Interviewer: The target is an Ecp2 effector domain-containing protein from Eurotiales: MKLDSIILCIIFTATGVVEGASRNKMVLNTTTYTAATPRYDKSSLPRASDAKPTCSFQYGLAHVNETVTNIGHLSDVANITCSAPAASCARVSHEGESSIFFCNFIIDLSVQESQDIETRCGNLIQPAKQVSDACSIGNSYTYGYVSRNISNGSQSHPVLVAIGADYAFAP

The starting minibinder has 73 residues: MTFMEKLEYVKNAKSLTGKEKLEQLDIYIEELGNPDTLSKEEKEALEKLSKEIFAQYMREEIENGEAVMRLIN

This is the structural model for those sequences.
């Protein structure tokens, strides 16, 4: 079952272990890791609708067939909330050796960027497909990332959707 | 250099960090122009090497305090 694959991921956030902080909200269980460098220059913030994928091994290499499955997982949970803690990437879907990451990168640690960034998981489908369509090696592998802006009230926050290896959970 | 020779160079480059090796792979793939021209053998070698480099990269990021794997339950 697709949620069982996600359940194998140990959930961790900088804000604590209570996923039910909002009792009327379903939040996708993810494993997170703190990424110190998002591989973007913070002065080069992408515009949401104008962001182009970057084909890069910075998040490792994924398999095309597993990535199709991972995008399908996001469709299955499209109305559930996907959350990424500050300075972290959440693994929002994984299959085999391939993952989709949702990354919340801080532009300025002294500002509101210390909060979790939340979005409907379905909103990650288009950017993941954009990377997969633009950044592939034959019908075998896909990789890379694309930036998006998430509105959080009065501010926009840059985030990354990345396709890569399931490296954060290697023993 | 052939593509396989480029992969071997990156694999054995003791002076390169994991991050630098990933950047070198990005350069080599860009040089191809069309990575769909890679043979099955070349694709498999690339996959194997990318896993090795990525493991090195994550160890180095964790050791330098640049990345933290967090586990909760």
């Amino acid at each position: 079952m697709k949620l069982d694959s996600i359940i194998l991921c140990i959930i961790f956030t900088a804000t604590g272990v209570v996923e039910g902080a909002s009792r009327n909200k379903m939040v996708l269980n993810t494993t997170t890791y703190t990424a110190a460098t998002p591989r973007y220059d913070k002065s080069s913030l992408p515009r949401a609708s104008d962001a182009k994928p970057t084909c890069s091994f910075q998040y490792g290499l994924a398999h095309v067939n597993e990535t199709v499955t991972n995008i399908g997982h996001l469709s299955d949970v499209a109305n559930i909330t996907c959350s990424a803690p500050a300075a972290s990437c959440a693994r929002v879907s994984h299959e085999g050796e391939s993952s989709i990451f949702f990354c919340n990168f801080i532009i300025d640690l002294s500002v509101q960027e210390s909060q979790d960034i939340e979005t409907r998981c379905g909103n990650l489908i288009q950017p993941a497909k954009q990377v997969s369509d633009a950044c592939s090696i034959g019908n075998s592998y896909t990789y890379g990332y694309v930036s998006r802006n998430i509105s959080n009230g009065s501010q926009s926050h840059p985030v990354l959707v990345a396709i890569g290896a399931d490296y954060a959970f290697a023993p | 250099m052939t593509f396989m020779e480029k992969l071997e160079y990156v694999k054995n480059a003791k002076s390169l960090t994991g991050k630098e090796k990933l950047e070198q792979l990005d350069i080599y793939i860009e040089e191809l122009g069309n990575p769909d021209t890679l043979s099955k053998e070349e694709k498999e070698a690339l996959e194997k090497l990318s896993k090795e480099i990525f493991a090195q990269y994550m160890r180095e990021e964790i050791e330098n305090g640049e990345a933290v794997m967090r586990l909760i339950n």

Where does it sit?

Designer: Its second and third helices surround target Phe57, and the third also meets target Leu61, Tyr141 and Tyr167. The loop between them reaches target Ile137 and Gly138, while the binder's tail pairs with the target backbone at Thr34 and Ala36. All structures and outcomes here are computed, not measured.

Interviewer: What does E23N/F54I do?

Designer: Binder Glu23 has no steady contact, while Phe54, on helix 3, rests against target Tyr59, Gly60 and Tyr167. The mutant ranks far worse than its parent, the best design so far, and has no reliable pose. Losing the ring may matter, but neither replacement is tested alone.

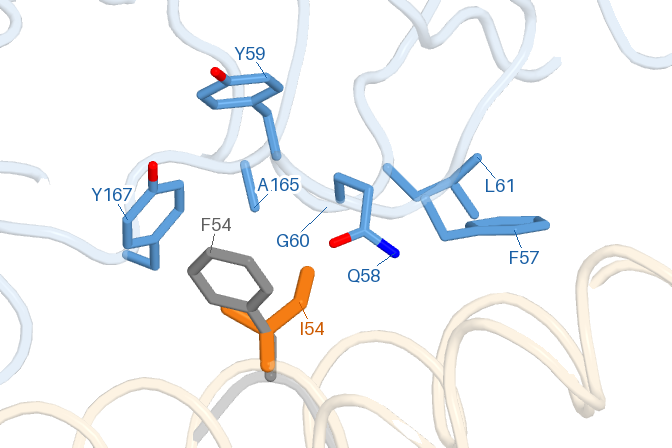
F54I near target Tyr59, Gly60 and Tyr167, with the old side chain gray, the new one orange and target residues blue. Throughout, dashed lines are the polar contacts of just the one model drawn; a bond that most other predictions lack is treated as absent in the text.

Interviewer: And D26A?

Designer: Binder Asp26, on helix 2, hydrogen-bonds to target Ser56 and the Phe57 backbone. This is a large predicted loss. The binder cannot be placed with confidence, probably because alanine's methyl group cannot make those bonds.

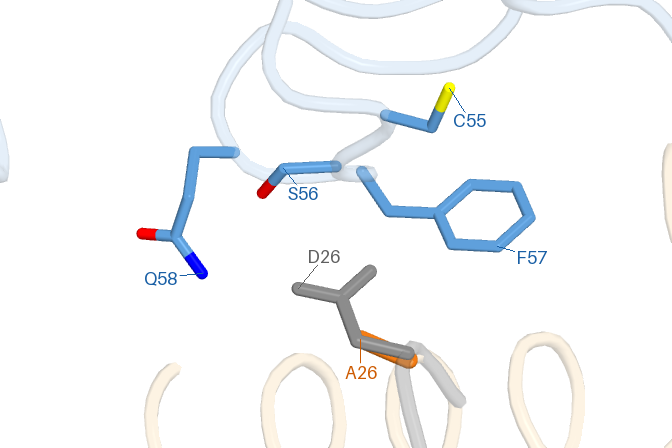
D26A beside target Ser56 and Phe57.

Interviewer: What about L22F/L25F?

Designer: Both leucines, on binder helix 2, lie against target Phe57. The mutant ranks worse, and its placement is uncertain. Two bulkier rings may crowd that spot.

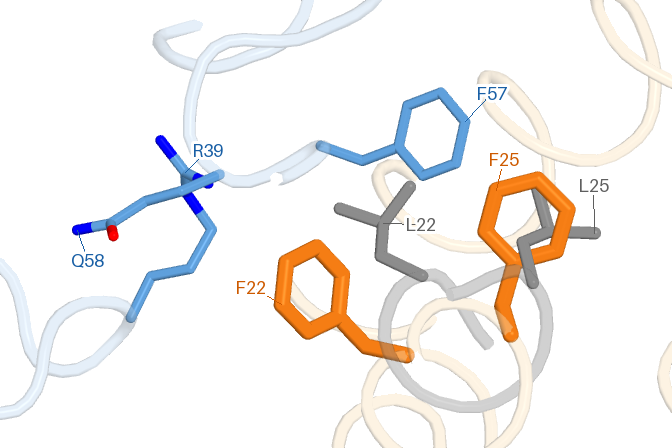
L22F/L25F near target Phe57 and Gln58.

Interviewer: How does P35V/F54Y fare?

Designer: Pro35, in the binder's loop, touches target Ile137, and binder Phe54 meets target Tyr59, Gly60 and Tyr167. The pair is expected to hurt. No dependable pose shows whether the altered loop or the added hydroxyl is responsible.

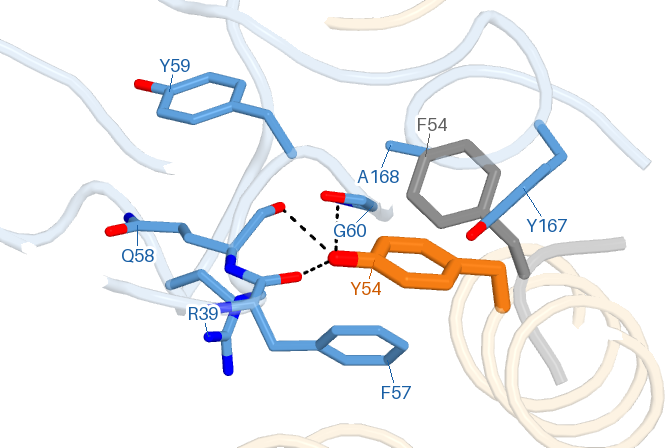
F54Y near target Tyr59, Gly60 and Tyr167.

Interviewer: And L22F/R70G?

Designer: Binder Leu22 contacts target Phe57, and Arg70, in the tail strand, grazes target Thr31, Thr32 and Thr34. This mutant ranks far worse, with no clear pose. Glycine may loosen the strand, or the new ring may fit poorly.

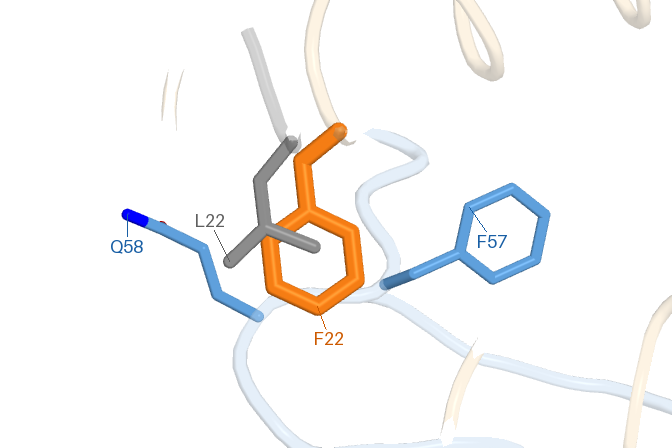
L22F beside target Phe57 and Gln58.

Interviewer: What happens with F54L/R70M?

Designer: It replaces the binder's ring against target Tyr59, Gly60 and Tyr167, and its arginine near target Thr34. It is predicted to bind more weakly. In a shifted pose, Leu54 meets target Phe57, Gln58, Tyr167 and Ala168, and Met70 meets target Thr34. However, binder Tyr57 leaves target Arg39 and binder Met58 leaves target Tyr167, which may outweigh the new contacts.

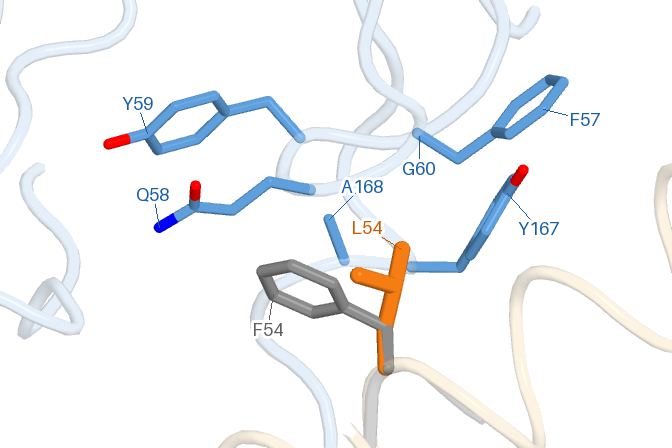
F54L among target Phe57, Gln58, Tyr167 and Ala168.

Interviewer: What about D26K?

Designer: This changes the binder aspartate bonded to target Ser56 and Phe57. It is computed to be strongly unfavorable, and no trustworthy pose emerges. Like alanine, lysine cannot accept a hydrogen bond with its side chain, which suggests the site needs an acceptor.

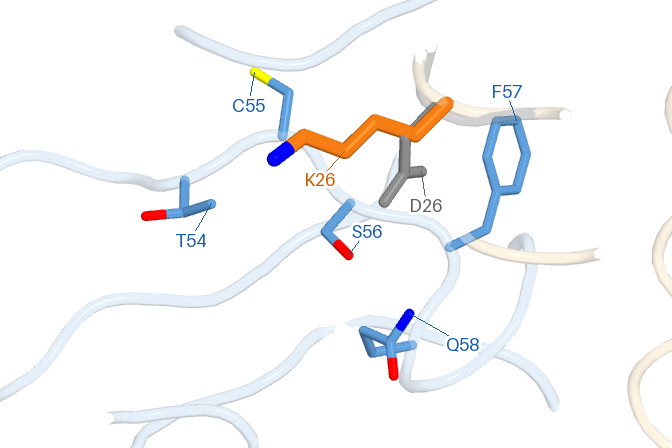
D26K beside target Ser56 and Phe57.

Interviewer: And A67E/R70K?

Designer: In the binder's tail, Ala67 brushes target Thr34 and Ala36, and Arg70 brushes the nearby threonines. The mutant ranks better and becomes the parent. Neither new residue holds a steady contact, but the pose shifts, bringing binder Leu22, Met58 and Met69 against target Gln58, Tyr33 and Thr34, respectively. The benefit may be indirect.

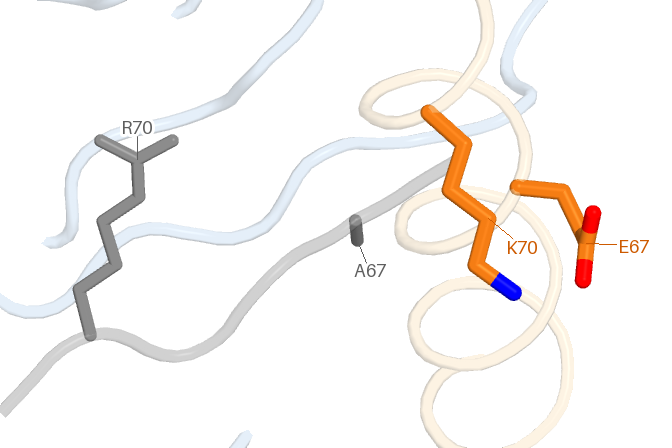
A67E/R70K on the binder, with no target residue close enough to draw.

Interviewer: How about I29V/D36T?

Designer: Binder Ile29, on helix 2, touches target Phe57, and loop residue Asp36 bonds to the backbone of target Gly138. The result is a predicted loss. Val29 keeps its contact, but Thr36 only skims Gly138, so the missing hydrogen bond may contribute.

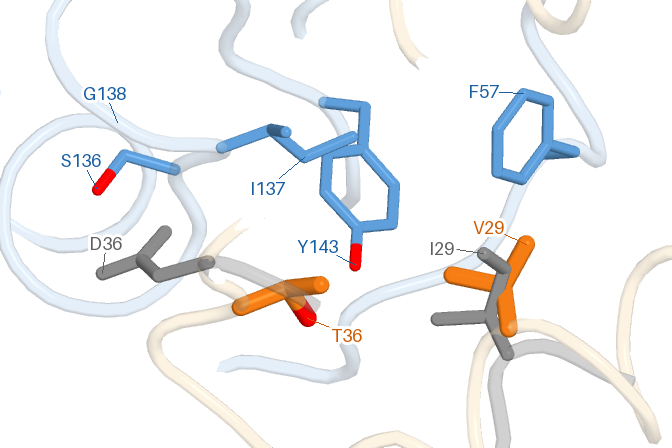
I29V/D36T near target Phe57, Ile137 and Gly138.

Interviewer: And D36E/K43L?

Designer: Binder Asp36 bonds to target Gly138, while Lys43, on helix 3, leans on target Ile137. The mutant ranks about the same, so the parent stays. Glu36 touches Gly138 without the bond, and Leu43 meets target Ile137 and Tyr141. Contacts gained and lost may balance.

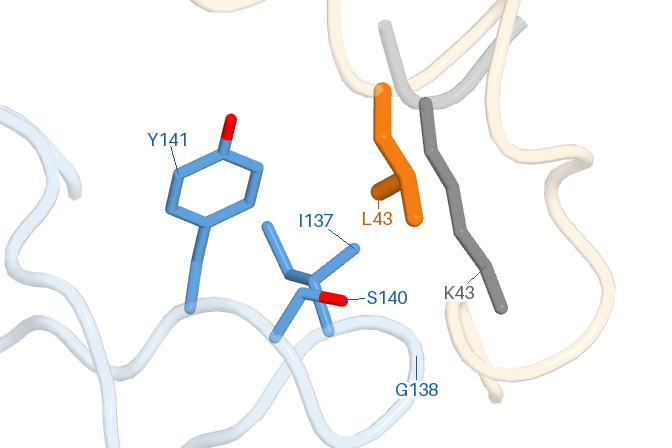
K43L beside target Ile137 and Tyr141.

Interviewer: What does K70R do alone?

Designer: Binder Lys70 has no stable partner on the target. Restoring arginine ranks worse, so lysine is preferred in this parent. Arg70 also lacks a partner, and direct contacts don't explain the difference, though the shifted binder loses packing on target Tyr33, Gln58 and Ala165.

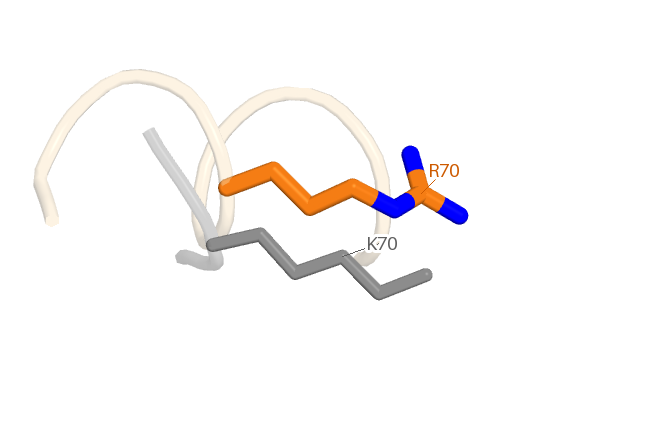
K70R on the binder, with no target residue near enough to show.

Interviewer: What about E47M/F54Y?

Designer: Binder Glu47, on helix 3, touches target Leu61 and hydrogen-bonds to His63 and Tyr141, close to the like charge of target Glu97. Binder Phe54 contacts target Tyr59, Gly60, Ala165 and Tyr167. The pair is computed to be unfavorable. Tyr54 bonds to the target backbone from Phe57 to Gly60, while Met47 keeps packing but loses its hydrogen bonds. Those bonds may be worth more than relief from charge repulsion.

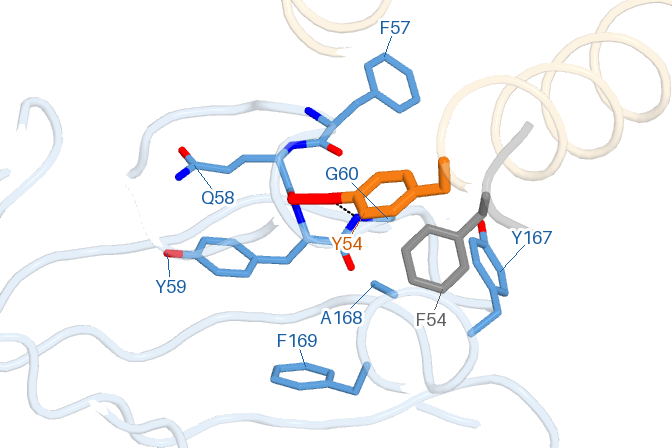
F54Y beside target Phe57, Gln58, Tyr59 and Gly60.

Interviewer: And M58H?

Designer: Binder Met58, on helix 3, lies against target Tyr33 and Tyr167. The mutant is predicted to bind far more tightly and becomes the parent. His58 bonds to the backbone of target Tyr167 and rests on Phe169 and Ala170. As the pose shifts, binder Lys43 also bonds to target Ser140. Histidine probably suits this stretch because it offers both a flat ring and polar nitrogens.

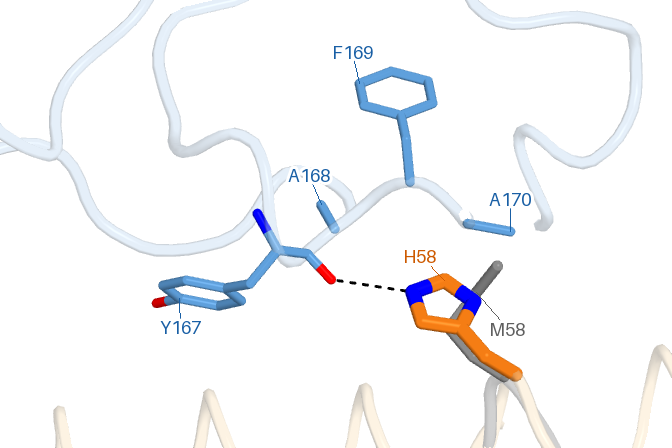
M58H beside target Tyr167, Phe169 and Ala170.

Interviewer: How does E47L/F54R fare?

Designer: Binder Glu47 still bonds to target His63 and Tyr141, and Phe54 now meets target Phe57, Gln58, Tyr167 and Ala168. It is a large predicted loss. Arg54 bonds to the target backbone at Gln58 and Ala168, but Leu47 only packs, and binder Asp26 loses its bonds to target Ser56 and Phe57. Giving up both polar anchors is the likely cost.

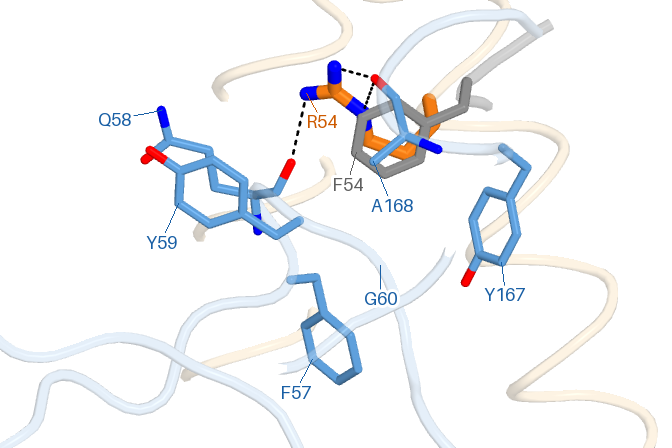
F54R near target Gln58, Tyr167 and Ala168.

Interviewer: What about F54H/I72V?

Designer: Binder Phe54 has those same neighbors, and Ile72, in the tail strand, has no lasting contact. The pair is expected to help and is carried forward. His54 bonds to the backbone of target Phe57 while keeping its other neighbors, Val72 grazes target Thr31 and Thr32, and binder Glu61 gains a salt bridge with target Arg39. A compact polar ring may suit the site, though either replacement could contribute.

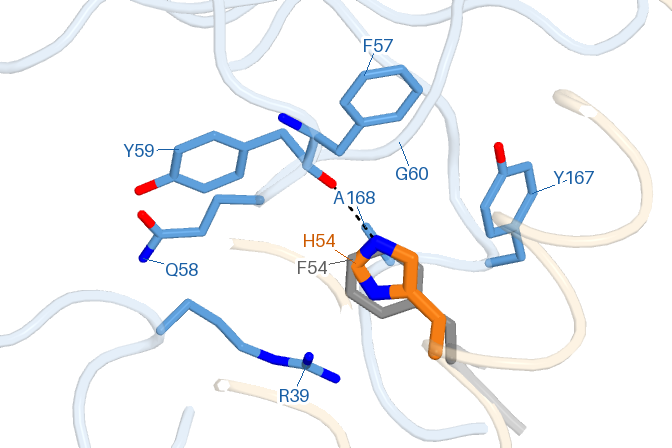
F54H among target Phe57, Gln58, Tyr167 and Ala168.

Interviewer: And Y57K/K70R?

Designer: Binder Tyr57, on helix 3, rests on target Arg39, and Lys70 lightly touches target Thr32 to Thr34. This is a predicted gain, giving a new parent. Lys57 hardly reaches target Ala168 and the Glu61 salt bridge goes, but the tail relocates. Arg70 pairs backbone to backbone with target Ala87 and Cys89 and bonds to Ala86 and Ser88, while Val72 meets target Pro85 and Ala90. The strand pairing plausibly explains the gain. Since K70R alone ranks worse in an earlier parent, arginine cannot simply take the credit.

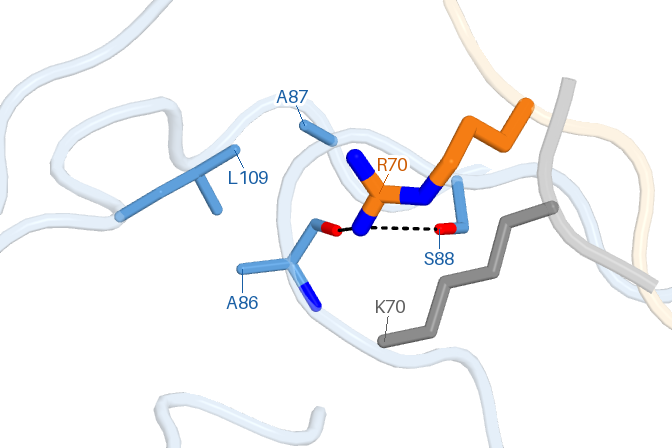
K70R beside target Ala86, Ala87 and Ser88.

Interviewer: Which design ranks best overall?

Designer: That one, which carries F54H/Y57K/M58H/A67E/I72V and ranks far better than the start, with a confidently predicted interface: MTFMEKLEYVKNAKSLTGKEKLEQLDIYIEELGNPDTLSKEEKEALEKLSKEIHAQKHREEIENGEEVMRLVN

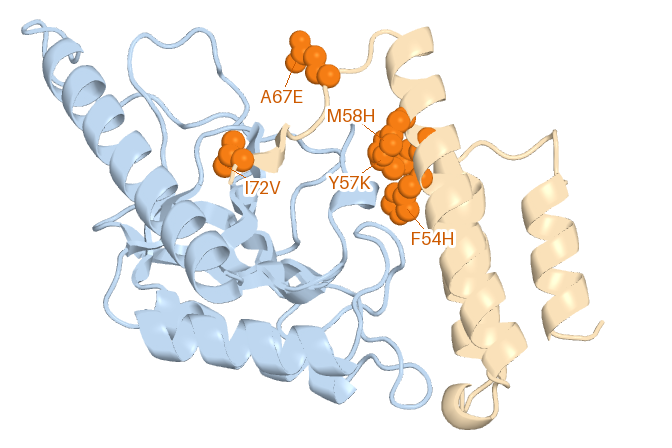
The final complex, with the target pale blue, the binder pale orange and side chains that differ from the start as orange spheres.

Interviewer: What does this target want from a binder?

Designer: The predictions favor hydrogen bonds to its exposed backbone, set among nonpolar contacts. The clearest evidence is for binder Asp26, an acceptor beside target Ser56 and Phe57, and His58, a polar ring along target Tyr167 to Pro171. Paired replacements suggest keeping binder Glu47 for target His63 and Tyr141, and histidine at 54.

In the best model, aliphatic binder residues Leu25, Ile29 and Leu46 surround target Phe57, while binder Pro35, Asp36 and Lys43 hold the target loop from Ile137 to Tyr141. The tail pairs with the target strand from Ala87 to Arg91, supported by the binder's nonpolar Met69, Leu71 and Val72.

The predictions disfavor alanine or lysine at binder position 26. Less certainly, because these come only in pairs, they disfavor phenylalanine at 22 or 25, nonpolar residues at 47, and isoleucine, leucine, tyrosine or arginine at 54.